Side-chain replacements in an antibody Fv against a Bacteroides AraC/XylS-type protein

The target is an HTH araC/xylS-type domain-containing protein from Bacteroides.

Target sequence (residues cited without a prefix): MLNDLNTNENRLDKALHYDGFSGFRDFINFHRLQYFKEQARLQKDLSVKELMFMSGFTSRSSFYRYFANVEKMSPGEYMDMLHAENK

Starting Fv (H: heavy, L: light, each numbered sequentially): VH: QVQLVESGPALVKPTQTLTLTCSFSGFSLSDHRVGVSWIRQPPGKALEWLALIISRDIKFYSSSLKTRLTISKDTSKSQVVLTMTNMDPVDTATYYCARAILSRSDDQDAIDLWGRGTLVTVSS VL: QPVLTQPPSASGTPGQRVTISCSGSSSNIGIFGVSWYQQVPGTAPKLLIYGNNKRPSGVPDRFSGSKSATSASLAISGLQSEDEADYYCAADDSSENKFGVFGGGTKLTVL

All structures and binding outcomes described here are computed predictions, not measurements.

Design 1. H:D107K replaces a CDR-H3 aspartate that has no stable target contact. Compared with the starting Fv, it is predicted to enhance affinity and becomes the current lead. H:Lys107 rests against Gly76 and forms a salt bridge with Asp80, suggesting that positive charge suits this acidic patch. H:Arg104 also gains backbone hydrogen bonds, although H:Arg56 and H:Ser103 lose polar contacts.

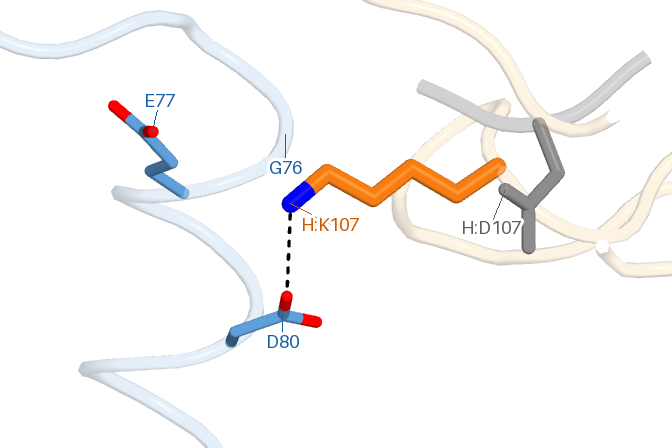
H:D107K is shown with the old side chain in gray, the new one in orange, and target Gly76, Glu77 and Asp80 in blue. The close-ups each come from a single predicted structure, whose polar contacts are dashed; the text counts only contacts that most of the models share.

Design 2. L:S94I replaces a CDR-L3 serine that touches Tyr64 and shares a backbone hydrogen bond with Ser61. Predicted association is on par with the current lead, which is retained. L:Ile94 lies against Arg60 and Tyr64 without that bond, so added packing may simply offset its loss.

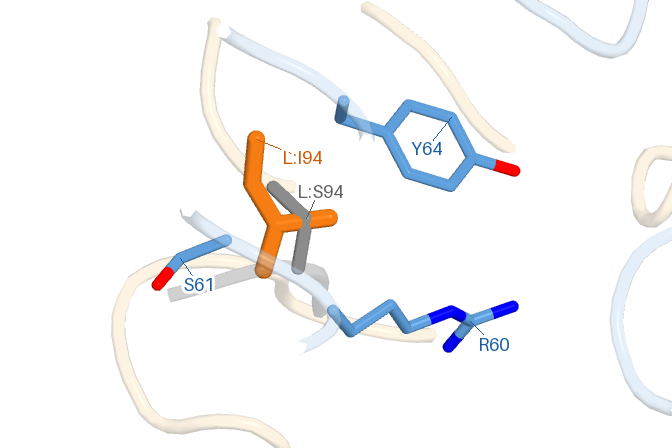
L:S94I beside target Arg60, Ser61 and Tyr64.

Design 3. H:I58E/L:F32M/L:S94D/L:K98L alters H:Ile58, which contacts Glu50 and Phe53, and three light-chain residues that together engage Arg60, Ser61 and Tyr64. Adding these replacements is expected to make binding much weaker. H:Glu58 keeps only Phe53, and L:Leu98 loses a backbone hydrogen bond to Arg60. An acid near Glu50 may be unfavorable, but no single cause is isolated.

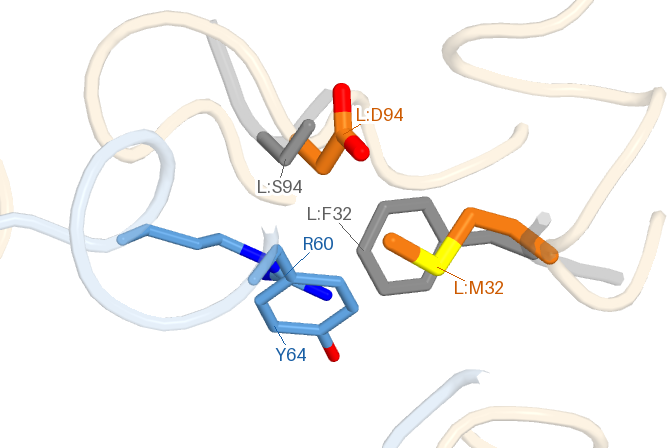
L:S94D/L:F32M with target Arg60 and Tyr64.

Design 4. H:L52Y changes a CDR-H2 leucine that rests on Lys49. In the model, this variant seems to bind less strongly than the current lead. H:Tyr52 still touches Lys49, but H:His32 loses its packing against Leu46 and Glu50, possibly because the larger ring disturbs the surrounding fit.

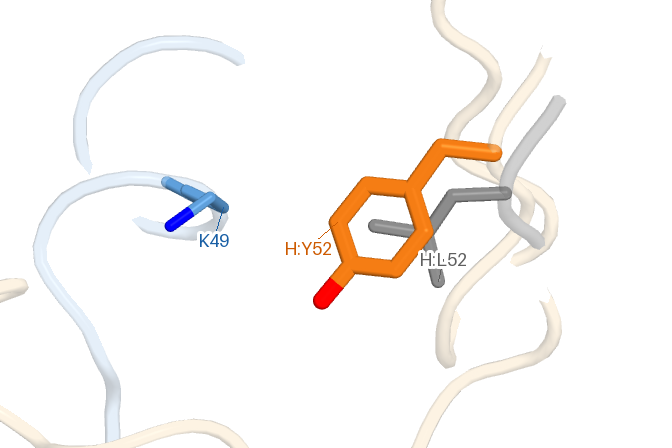
H:L52Y beside target Lys49.

Design 5. H:F60Y/H:S105H/L:S94W/L:N97W replaces residues that touch, respectively, Lys49, Gly76, Ser61 with Tyr64, and (marginally) Arg60. This binder is a far weaker predicted hit than the current lead. H:Tyr60 reaches Met52 and Phe53, H:His105 adds Asp80, and the tryptophans spread over Thr58 to Ser61, Tyr64 and Arg65. These broader contacts do not explain the result.

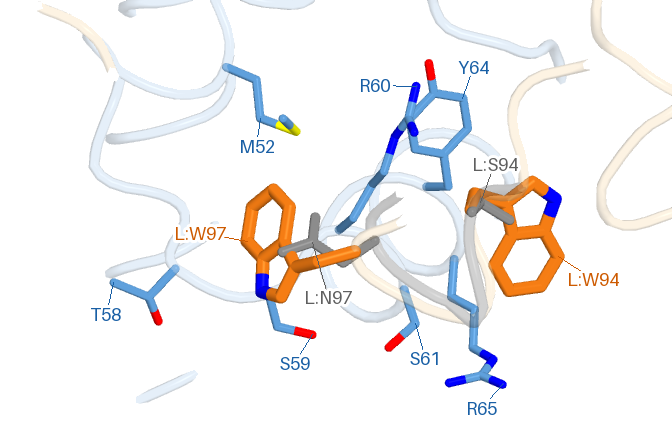
L:S94W/L:N97W with target Thr58 to Ser61, Tyr64 and Arg65.

Design 6. H:K107G/L:F32Y/L:D93L/L:F99A changes the lysine paired with Asp80, the ring on Arg60 and Tyr64, an aspartate grazing Arg60, and the ring on Lys49. Compared with the current lead, the set is predicted to reduce affinity greatly. The pose shifts, L:Tyr32 retains only Arg60, and the other three positions disengage. Losing support at several sites at once probably contributes.

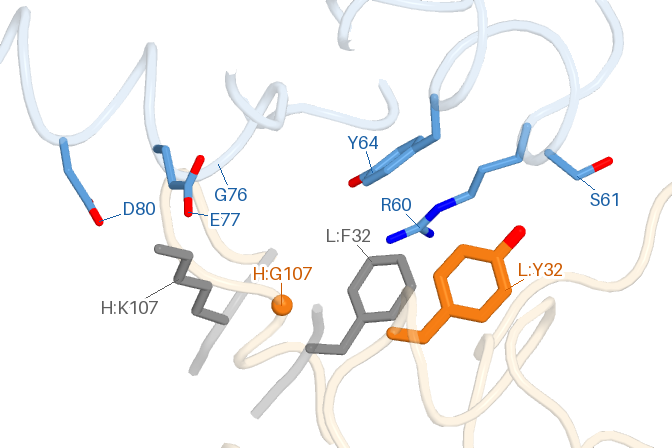
L:F32Y/H:K107G with target Arg60, Tyr64, Gly76 and Asp80.

Design 7. L:S94M replaces the serine that contacts Ser61 and Tyr64. Computed association matches that of the current lead, which stays. L:Met94 covers Arg60, Ser61 and Tyr64 but lacks the backbone bond, while H:Asp106 loses its salt bridges and H:Arg56 gains one with Glu50. These changes plausibly cancel.

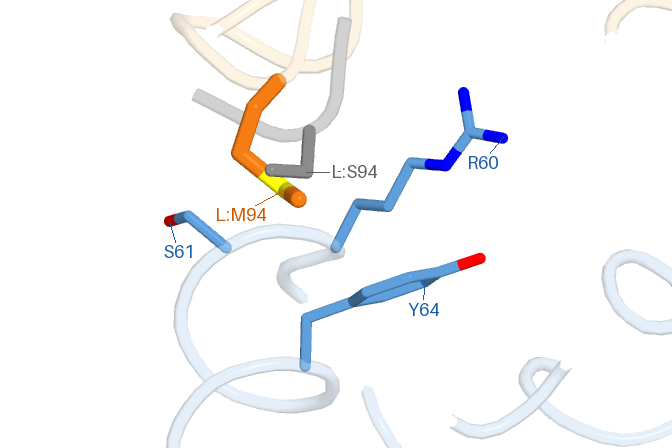
L:S94M beside target Arg60, Ser61 and Tyr64.

Design 8. H:H32K replaces a CDR-H1 histidine that lies against Asp45, Leu46 and Glu50 and hydrogen-bonds to the last. The replacement is expected to leave binding about the same and is not kept. H:Lys32 forms a salt bridge with Asp45, which may compensate for leaving Leu46 and Glu50.

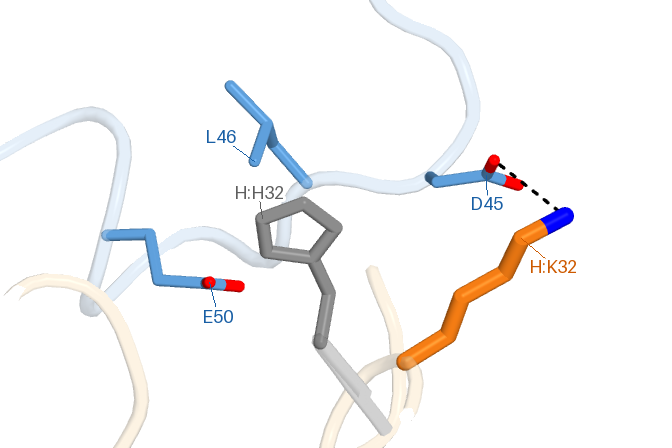
H:H32K with target Asp45, Leu46 and Glu50.

Design 9. H:L52R/H:I58F/H:S103Y/L:S94D alters the CDR-H2 contacts with Lys49, Glu50 and Phe53, a serine grazing Ser47, and the serine at Ser61 and Tyr64. In the prediction, this variant appears to bind far less strongly than the current lead. No reliable pose emerges, so repulsion between H:Arg52 and Lys49 is only a conjecture.

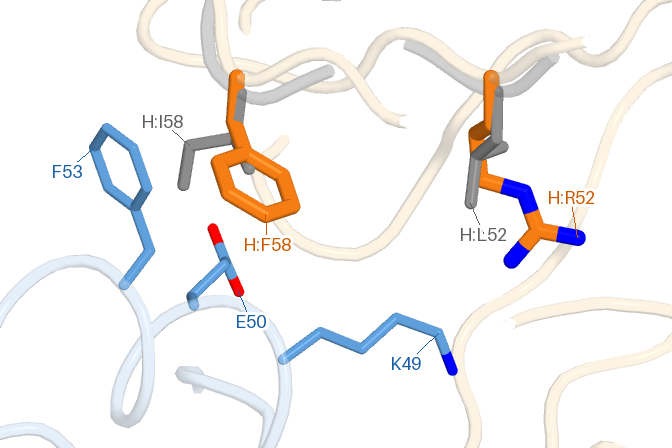
H:I58F/H:L52R, overlaid on the earlier design's pose, with target Lys49, Glu50 and Phe53.

Design 10. H:Q108E/L:S94I/L:K98A/L:F99N changes a glutamine with no stable contact, the serine at Ser61 and Tyr64, a lysine whose backbone bonds to Arg60, and the ring on Lys49. This binder is a stronger predicted hit and becomes the current lead, carrying all four replacements forward. L:Asn99 hydrogen-bonds to Lys49 and Arg60, L:Ile94 covers Arg60, Ser61 and Tyr64, L:Ala98 keeps the backbone bond, and H:Glu108 remains unengaged. H:Arg56 also regains its salt bridge with Glu50. A polar partner for the two basic residues is a plausible benefit, although its effect is not isolated.

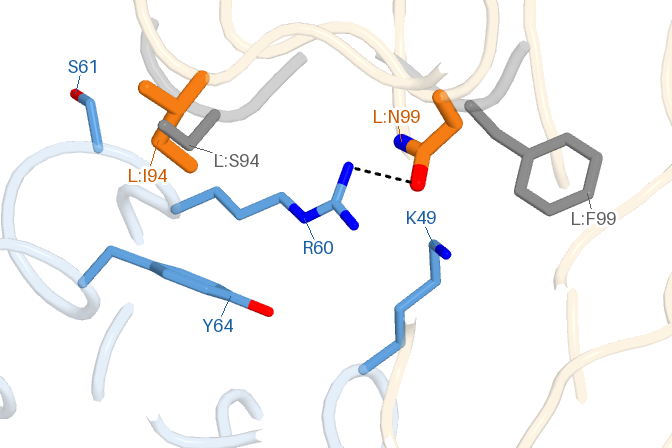
L:S94I/L:F99N with target Lys49, Arg60, Ser61 and Tyr64.

Design 11. H:L52D puts an acid in place of the leucine touching Lys49. It is predicted to preserve affinity, and the current lead stands. H:Asp52 forms no lasting contact, and L:Asn99 loses its hydrogen bond to Lys49. The leucine's packing thus appears dispensable, with a small residue better tolerated than tyrosine.

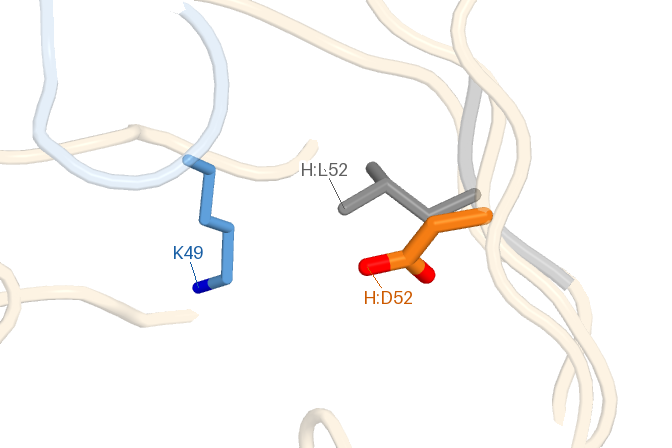
H:L52D with target Lys49.

Design 12. H:R104E replaces a CDR-H3 arginine that hydrogen-bonds to the backbone of Ala40, Gln43, Lys44 and Leu46, pairs main chains with Val48, and leans on Lys44 and Met79. Modelled association is disfavored relative to the current lead. H:Glu104 instead bonds to His83 and the Asp45 backbone, close to that residue's negative charge. Both repulsion and the lost network probably matter.

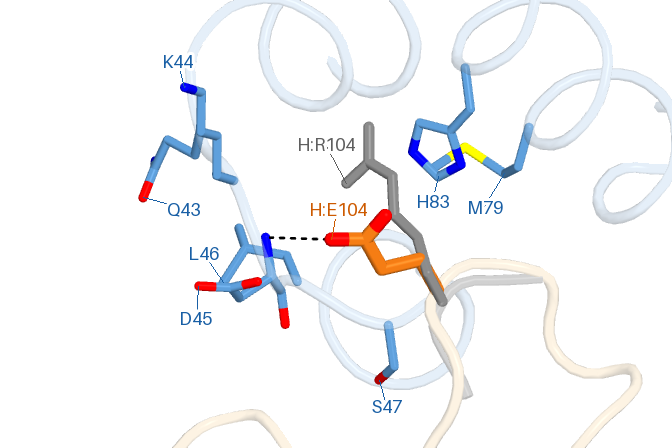
H:R104E with target Gln43 to Ser47, Met79 and His83.

Design 13. H:I54N changes a CDR-H2 isoleucine lying against Lys49 and Glu50. Adding it is expected to make binding weaker. H:Asn54 hydrogen-bonds to Glu50, but the packing disappears and H:His32 releases Leu46 and Glu50. Nonpolar contact with the stems of these charged side chains appears more valuable than the new bond.

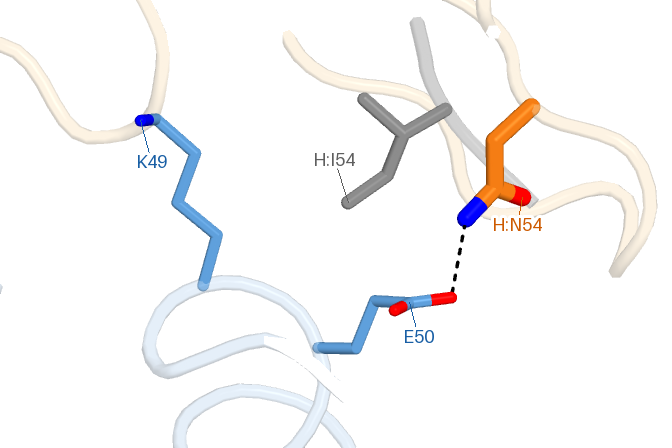
H:I54N beside target Lys49 and Glu50.

Design 14. H:R56T replaces a CDR-H2 arginine that forms a salt bridge with Glu50 and touches Met54. The modelled variant seems to bind less strongly than the current lead. H:Thr56 hardly reaches Glu50, and H:Ser55 loses its hydrogen bond there, suggesting that length and positive charge are useful at this position.

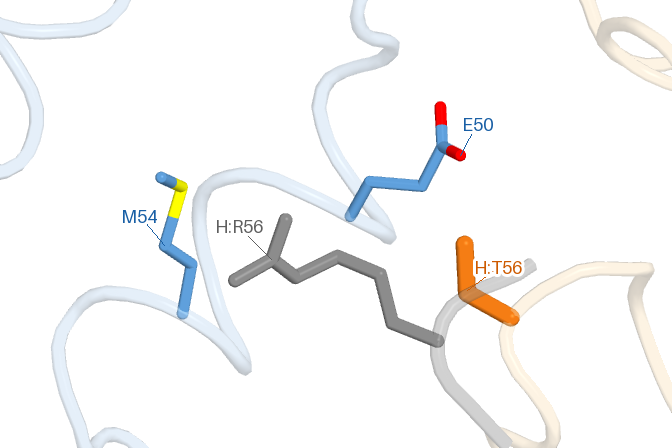
H:R56T with target Glu50 and Met54.

Design 15. H:R56Y/H:R104I/H:K107Y/L:D92K replaces the partners of Glu50, the backbone around Lys44, and Asp80, plus an aspartate bridging Lys49 and Arg60. The result is a much weaker predicted hit than the current lead. H:Tyr56 merely touches Glu50, H:Ile104 meets His83 but retains only the Val48 hydrogen bond, H:Tyr107 disengages, and L:Lys92 faces like charges. Lost charge complementarity is the likely collective cause.

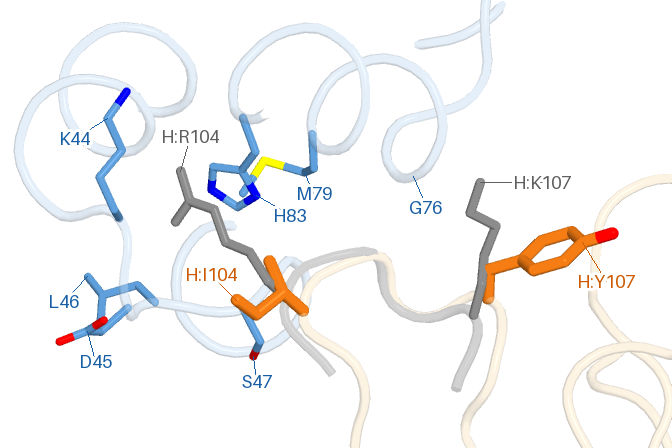
H:R104I/H:K107Y with target Lys44 to Ser47, Gly76, Met79 and His83.

Design 16. H:I58M/H:D106V/H:D109Y/L:I94H changes the isoleucines at Glu50 and Phe53 and at Arg60, Ser61 and Tyr64, along with two aspartates paired with Lys49. Of these, H:Asp106 also engages Val48, Arg60 and Tyr64. Compared with the current lead, the set is predicted to reduce affinity sharply. The Fv cannot be placed reliably, so a cost from removing the acids is plausible but unconfirmed.

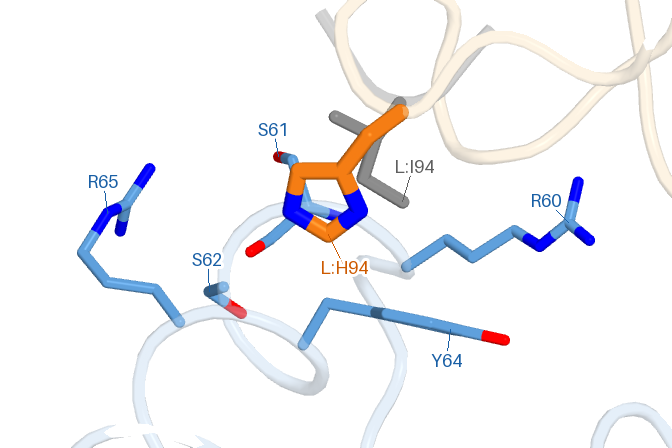
L:I94H, overlaid on the earlier design's pose, with target Arg60 to Ser62, Tyr64 and Arg65.

Design 17. L:F32L replaces the CDR-L1 ring contacting Arg60 and Tyr64. Predicted association is level with the current lead, which is retained. L:Leu32 keeps only Tyr64 and L:Asn99 loses its bond to Lys49, while L:Ile31 reaches Ser74 and L:Ile94 gains a backbone bond with Ser61. An aromatic ring therefore seems unnecessary here.

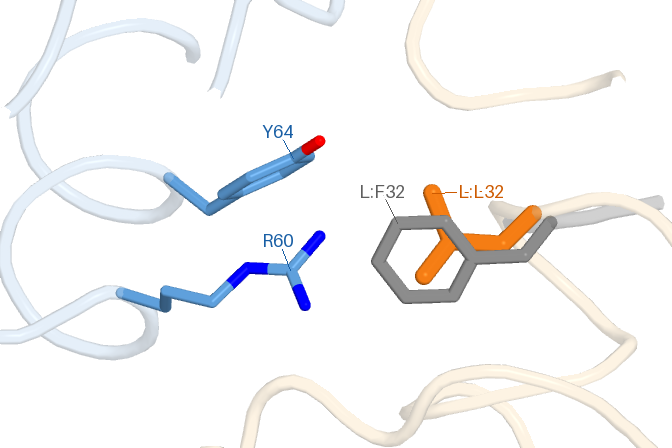
L:F32L with target Arg60 and Tyr64.

The best overall is design 10, which carries H:D107K/H:Q108E/L:S94I/L:K98A/L:F99N and is predicted to bind far better than the starting Fv, with a confidently modelled interface.

Final sequence: VH: QVQLVESGPALVKPTQTLTLTCSFSGFSLSDHRVGVSWIRQPPGKALEWLALIISRDIKFYSSSLKTRLTISKDTSKSQVVLTMTNMDPVDTATYYCARAILSRSDKEDAIDLWGRGTLVTVSS VL: QPVLTQPPSASGTPGQRVTISCSGSSSNIGIFGVSWYQQVPGTAPKLLIYGNNKRPSGVPDRFSGSKSATSASLAISGLQSEDEADYYCAADDISENANGVFGGGTKLTVL

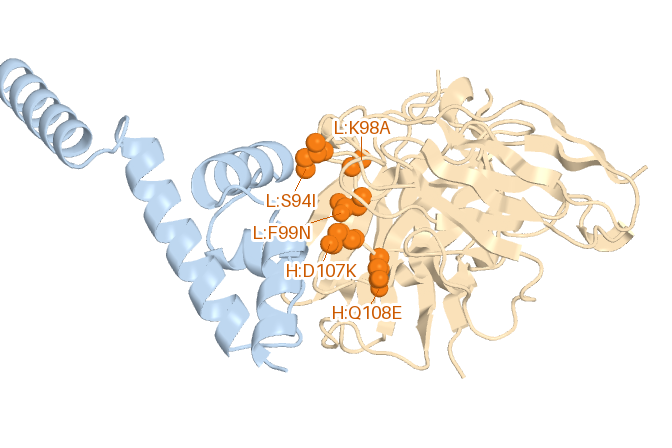
The final complex, with the target in pale blue, the binder in pale orange, and side chains that differ from the start as orange spheres.

The predictions favor a binder that matches the target's charges patch by patch. Single replacements support lysine at H:107 for Asp80, arginine at H:56 for Glu50, and arginine at H:104 for the backbone between Ala40 and Leu46. Lys49 and Arg60 appear to prefer acidic or polar partners, supplied by H:Asp106, H:Asp109, L:Asp92 and L:Asn99, although that evidence comes only from combined replacements.

Nonpolar packing is favored at H:54, whereas L:94 tolerates serine, isoleucine or methionine, L:32 accepts leucine, and H:32 accepts lysine. The predictions argue against a bulky residue at H:52, like charges facing Asp45, Lys49 or Arg60, and adding several large rings merely to enlarge the contact surface.